User: What is the target?

Reply: It is a P27 family phage terminase small subunit from Burkholderiales, possibly just one domain of it.

User: Where is the site, and what are the starting sequences?

Reply: The site is mostly helical, with a hydrophobic middle and charged residues around its edges. The binder is a nanobody, and both chains are numbered sequentially.

Target: MKKSDPRPPAHLSAAAKKLWAKLLDDYALDDAAGQLLLQSACEAYDRLQEARRVLDKEGAVVKDRWGQAKPHPAAGIERDARSQMHSALRLMKLAPGDLGGD

Starting nanobody: QVQLQESGGGLVQAGGSLRLSCAASGRTSSINNMAWFRQTPGKEREFVAAINRDGEYTLYADSVKGRLTISRGNAKNTVSLQMNVLKPDDTAVYYCAAMVLRRKRFHSYWGQGTQVTVSS

All structures and binding outcomes here are computed, with nothing measured experimentally. Each variant makes replacements in the nanobody and is compared with the best design so far, the template.

User: What happens with Ser30→Thr in CDR1, plus Met99→Asp and Arg102→Tyr in CDR3?

Reply: Predicted binding is greatly reduced, and no reliable pose emerges. Of these positions, only Met99 had steady contacts, against target Ala33 and Leu37. Burying a charge there is a plausible cause.

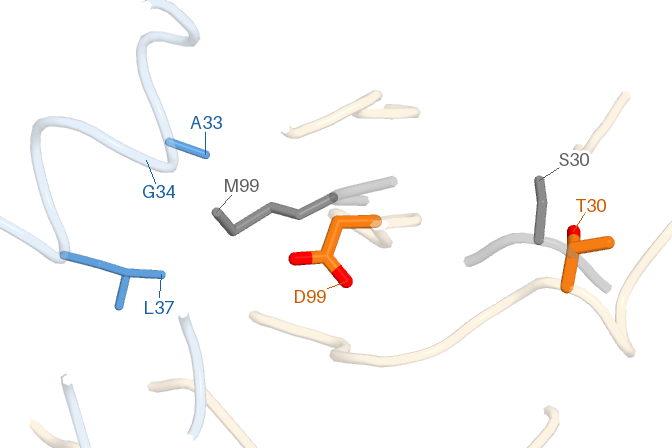
Met99→Asp and Ser30→Thr with target Ala33, Gly34 and Leu37; old side chains are gray, new ones orange and target residues blue. These views use one predicted model apiece and draw its polar contacts as dashes; the description keeps to bonds found in a majority of the models.

User: And Ala50→Leu, Tyr57→Thr and Leu59→Pro in CDR2, with His107→Tyr in CDR3?

Reply: This is a large predicted loss, with the pose uncertain. Tyr57 lay against target Ser87 and Arg90, and Leu59 against Gln84, Ala88 and Leu91. Threonine has less reach, and proline may distort the strand.

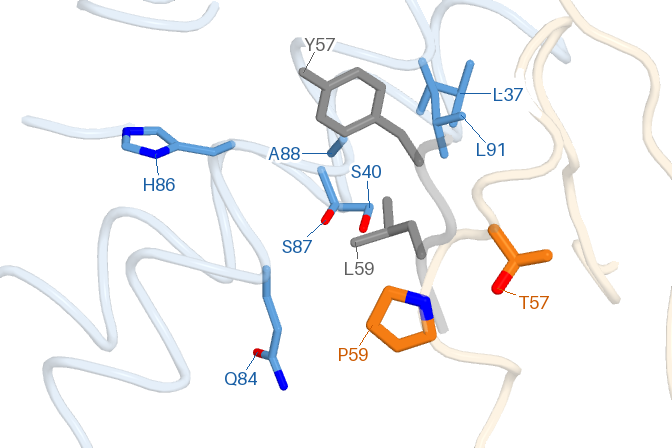
Leu59→Pro and Tyr57→Thr with target Gln84, Ser87, Ala88 and Leu91.

User: How about Asn33→Ile in CDR1, with Lys104→Asn and Ser108→Asn in CDR3?

Reply: The variant ranks lower. Ile33 still touches target Leu91 but cannot make asparagine's hydrogen bond to its backbone, which may matter. Asn108 keeps a hydrogen bond to target Asp31, and position 104 remains marginal.

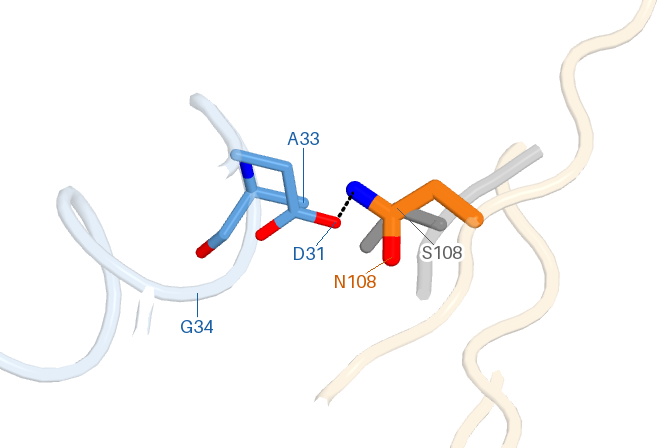
Ser108→Asn with target Asp31, Ala33 and Gly34.

User: What does His107→Arg do alone?

Reply: It is predicted to be neutral. Either side chain only grazes target Asp31, and the added charge finds no salt bridge.

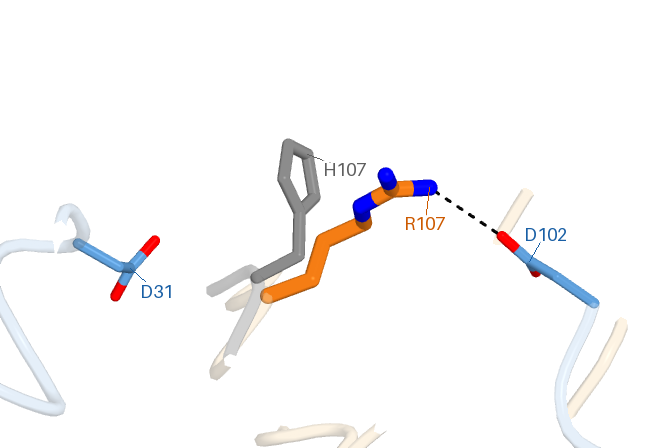
His107→Arg with target Asp31 and Asp102.

User: And Asn33→Ser, Tyr57→Phe and Arg102→Met?

Reply: The combination is computed to be unfavorable. Ser33 loses the hydrogen bond to target Leu91, while Phe57, lacking a hydroxyl, rests on target Arg90 without bonding to it. Either loss could contribute; position 102 still has no steady partner.

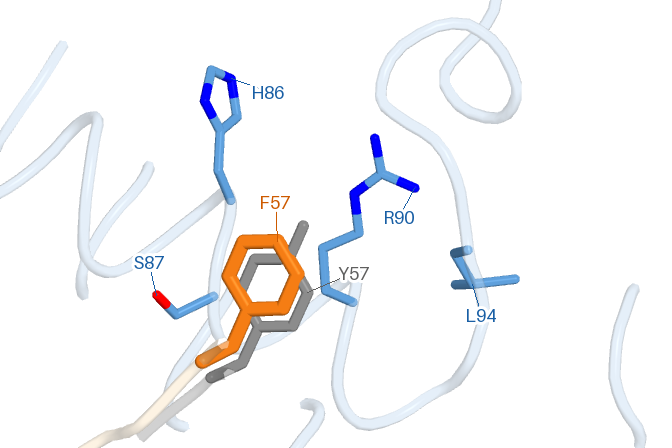
Tyr57→Phe with target His86, Ser87 and Arg90.

User: What about Asn32→Tyr in CDR1, Leu59→Tyr, and Leu101→Arg in CDR3?

Reply: Predicted binding is reduced. Tyr32 gains packing on target Leu94 and Leu99, and Tyr59 spreads onto Leu37 and Ser40. Arg101, however, gives up leucine's contact with target Asp98 and hardly engages anything, perhaps outweighing those additions.

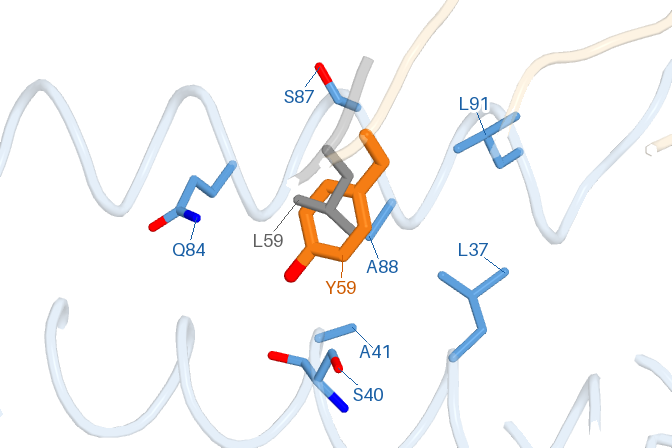
Leu59→Tyr with target Leu37, Ser40, Gln84 and Leu91.

User: How do Asn33→Ser, Met99→Ile and Leu101→Ile fare?

Reply: Predicted binding is essentially unchanged. Ile101 moves onto target Met92 and Lys93, but Ser33 lacks the bond to target Leu91, and Ile99 keeps target Ala33 while losing Leu37. These effects may cancel.

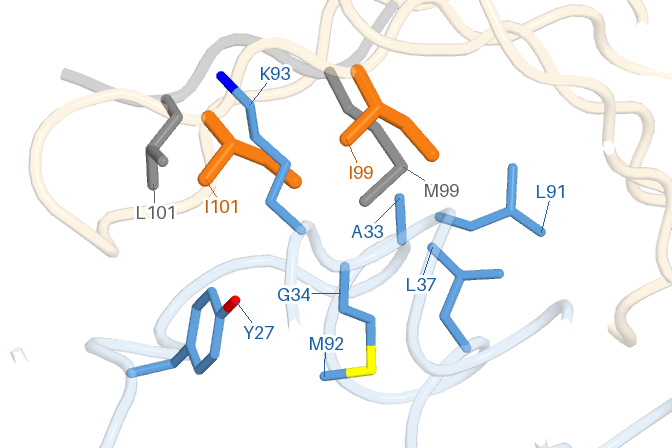
Leu101→Ile and Met99→Ile with target Ala33, Leu37, Met92 and Lys93.

User: And Ala50→Ile alone?

Reply: It ranks about level. Isoleucine reaches target Leu37 and Leu91, where alanine only brushed Leu91, but nanobody Asn33, Phe47 and Trp110 each lose some packing. The bulk seems to trade contacts for others.

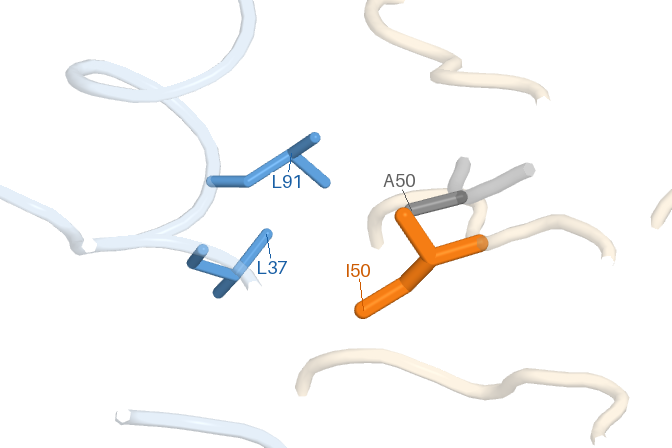
Ala50→Ile with target Leu37 and Leu91.

User: What about Leu101→Ile alone?

Reply: This is a predicted gain, and it becomes the template. The side chain leaves target Asp98 for Met92 and Lys93, whose carbon chains better suit a hydrophobic residue. Nanobody Lys104 and Phe106 also add packing, so earlier branching in the side chain may help seat CDR3.

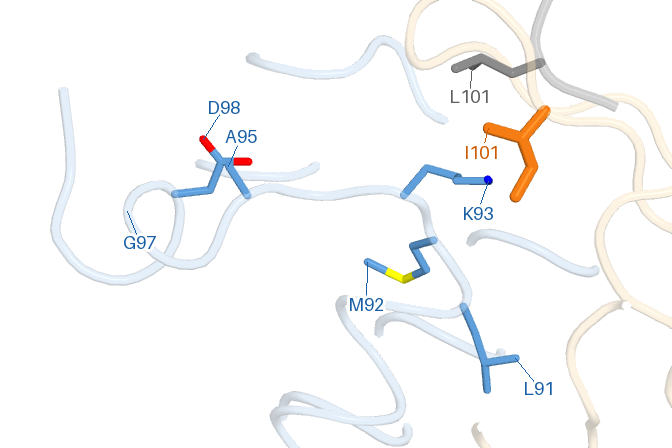
Leu101→Ile with target Met92, Lys93 and Asp98.

User: On that template, what do Ala50→Thr, Leu59→Gln, Phe106→Lys and Ser108→Asn do?

Reply: They are predicted to be strongly deleterious, leaving no dependable pose. Phe106, in CDR3, sat against target Leu29 and Met92, and Leu59 against Ala88 and Leu91. Charged or polar replacements probably suit these hydrophobic patches poorly.

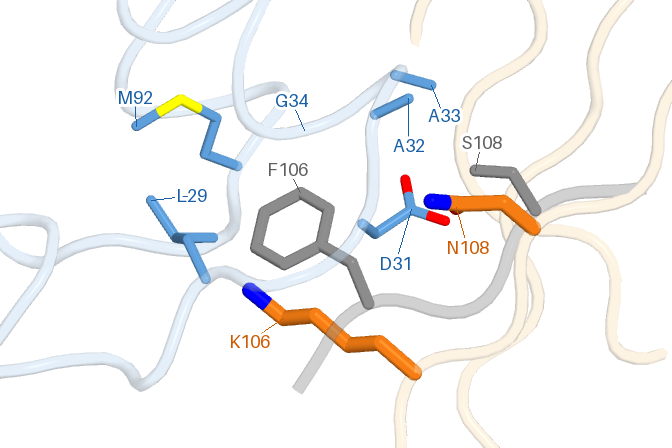
Phe106→Lys and Ser108→Asn, overlaid on the earlier design's pose, with target Leu29, Asp31 and Met92.

User: And Asn33→Thr, Asn52→Ser in CDR2, and His107→Arg?

Reply: The set is predicted to be neutral, so the template stays. Threonine preserves both the packing and the hydrogen bond with target Leu91, while positions 52 and 107 remain peripheral.

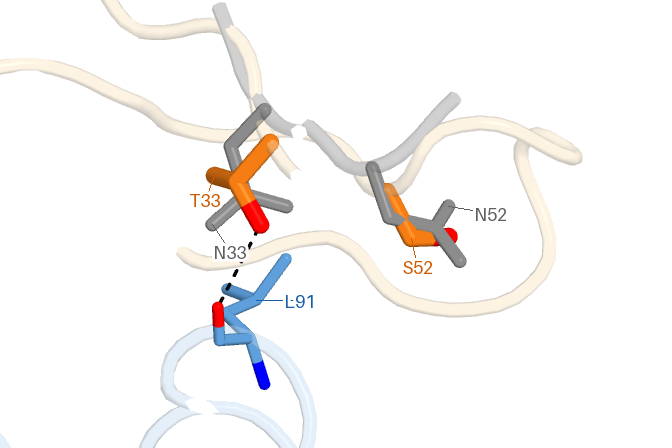
Asn33→Thr and Asn52→Ser with target Leu91.

User: What about Asn52→Ser, Met99→Ile, Lys104→Arg and His107→Thr?

Reply: There is no appreciable predicted change. Arg104 keeps target Tyr27 and adds a backbone hydrogen bond with Ala28, while Ile99 loses target Leu37. The other replacements stay on the fringe.

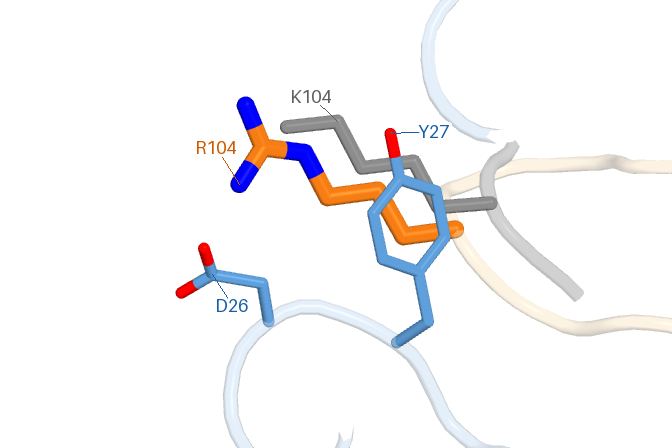
Lys104→Arg with target Asp26 and Tyr27.

User: How do Asn32→Asp, Asn33→Thr and Met99→Ile fare?

Reply: Predicted binding is improved, and this becomes the template. Asp32 adds a salt bridge to its existing contact with target Lys93. Thr33 holds target Leu91, and Ile99 here touches both Ala33 and Leu37 on the target. The charge pair is a likely contributor, though no variant isolates it.

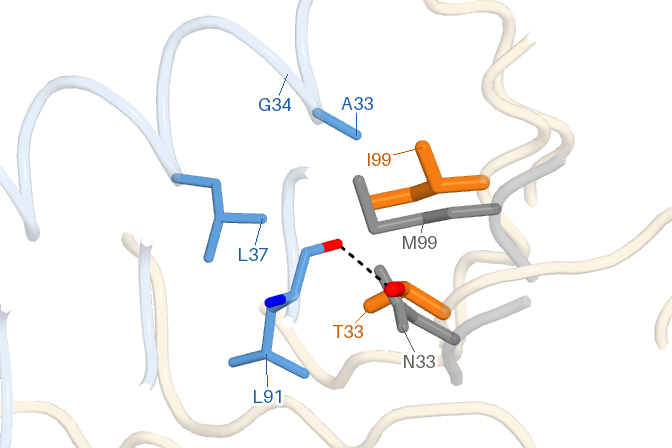
Met99→Ile and Asn33→Thr with target Ala33, Leu37 and Leu91.

User: And Ala97→Gly, Ile101→Phe, Phe106→Leu and Ser108→Gly, all in CDR3?

Reply: The variant ranks far lower. Phe101 loses target Met92, Leu106 loses target Gly34, and Gly108 retains only the backbone bond to target Asp31. Position 97 has no steady contact, but the new glycines may also loosen the loop.

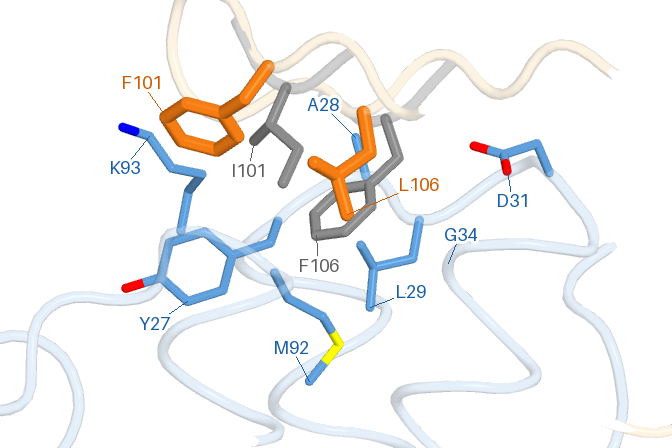
Phe106→Leu and Ile101→Phe with target Leu29, Gly34, Met92 and Lys93.

User: What of Ile101→Val, Phe106→Tyr and Ser108→Ala?

Reply: Together they give a predicted loss. The shorter Val101 misses target Met92, and Ala108 touches target Asp31 without hydrogen bonding. Tyr106 adds contacts with target Tyr27 and Ala28, so the other replacements look likelier causes.

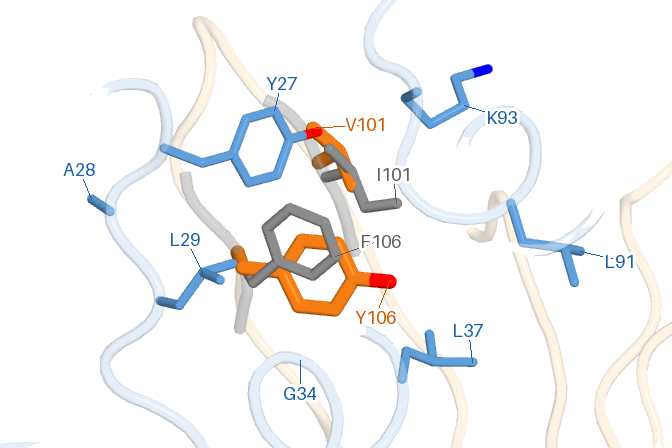
Phe106→Tyr and Ile101→Val with target Tyr27, Ala28, Leu29 and Lys93.

User: And Thr33→Ser, Leu59→Phe, Ala97→Ser and Phe106→Tyr?

Reply: This combination is computed to be favorable and is the new template. Phe59 keeps leucine's partners and extends to target Leu37, Ser40 and Ala41, spanning two helices. Tyr106 hydrogen bonds to the backbone of target Met92. Ser33 here retains the bond to target Leu91, and Ser97 just brushes target Ala33. The aromatic replacements may both help, but their shares are unresolved.

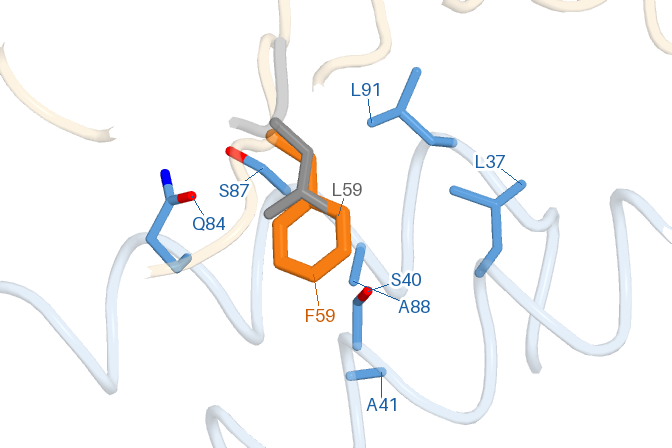
Leu59→Phe with target Leu37, Ser40, Ala41, Ala88 and Leu91.

User: What happens with Asp32→Tyr, Tyr57→Trp and Ile101→Leu?

Reply: Predicted binding is sharply reduced, with no trustworthy pose. Tyr32 cannot form the salt bridge to target Lys93, and Leu101 reverses an earlier predicted gain. Tryptophan may also be too bulky where tyrosine met target His86, Ser87 and Arg90.

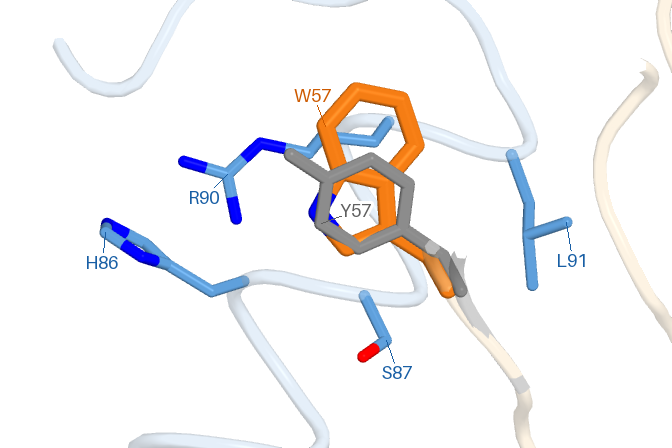
Tyr57→Trp with target His86, Ser87 and Arg90.

User: And Tyr106→Met alone?

Reply: It is predicted to be deleterious. Methionine still reaches target Leu29 and Met92, but loses the Asp31 contact and the hydrogen bond to Met92's backbone. This suggests that tyrosine's ring or hydroxyl offers something beyond hydrophobic contact.

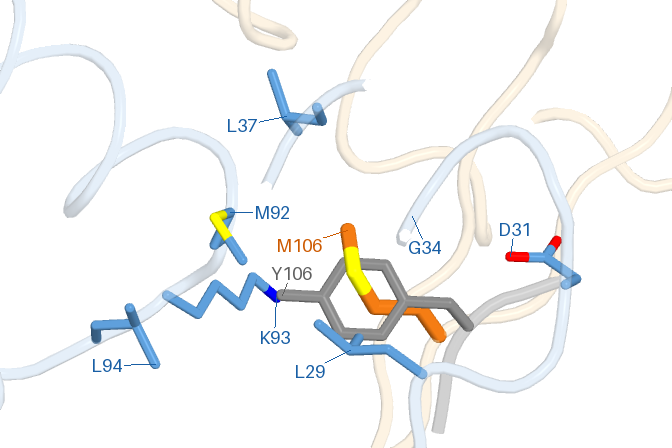
Tyr106→Met with target Leu29, Asp31 and Met92.

User: Which design is best overall?

Reply: The template carrying Asn32→Asp, Asn33→Ser, Leu59→Phe, Ala97→Ser, Met99→Ile, Leu101→Ile and Phe106→Tyr. It ranks far higher than the start, and its interface is predicted with confidence.

Final nanobody: QVQLQESGGGLVQAGGSLRLSCAASGRTSSIDSMAWFRQTPGKEREFVAAINRDGEYTFYADSVKGRLTISRGNAKNTVSLQMNVLKPDDTAVYYCSAIVIRRKRYHSYWGQGTQVTVSS

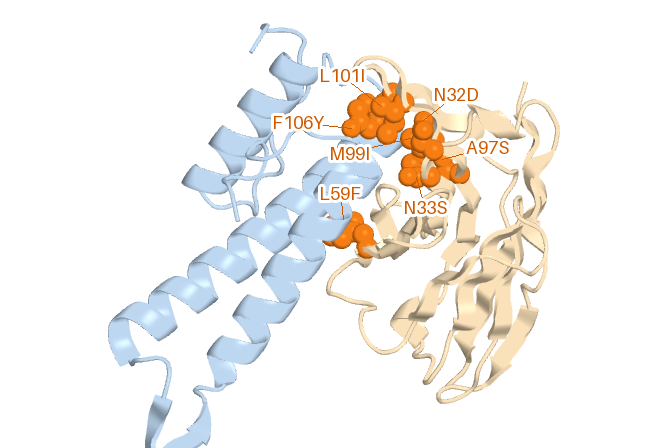
The final complex, with the target pale blue, the binder pale orange and side chains that differ from the start as orange spheres.

User: So what does this target want from a binder?

Reply: The predictions favor hydrophobic cover for the middle of the site: Phe59 across target Leu37, Ala88 and Leu91, Ile99 on target Ala33, Ile101 on target Met92 and Lys93, and Tyr106 against target Leu29 and Met92. Framework Phe37, Phe47 and Trp110 extend this cover, and nanobody Tyr57 lies along target His86, Ser87 and Arg90.

Around that, they favor specific polar partners: a small hydrogen bond donor at position 33 for target Leu91's backbone, Ser108 for target Asp31, Asp32 for target Lys93, and framework Asp62 for target Arg47. Nanobody positions 52 and 107 appear tolerant, and extra bulk at 50 brings no predicted gain.

The predictions disfavor variants with charge at 99, 101 or 106, proline or glutamine at 59, or departures from Tyr57, Ile101 and Ser108. Most of that evidence comes from combined replacements; the preferences for isoleucine over leucine at 101 and tyrosine over methionine at 106 rest on single ones.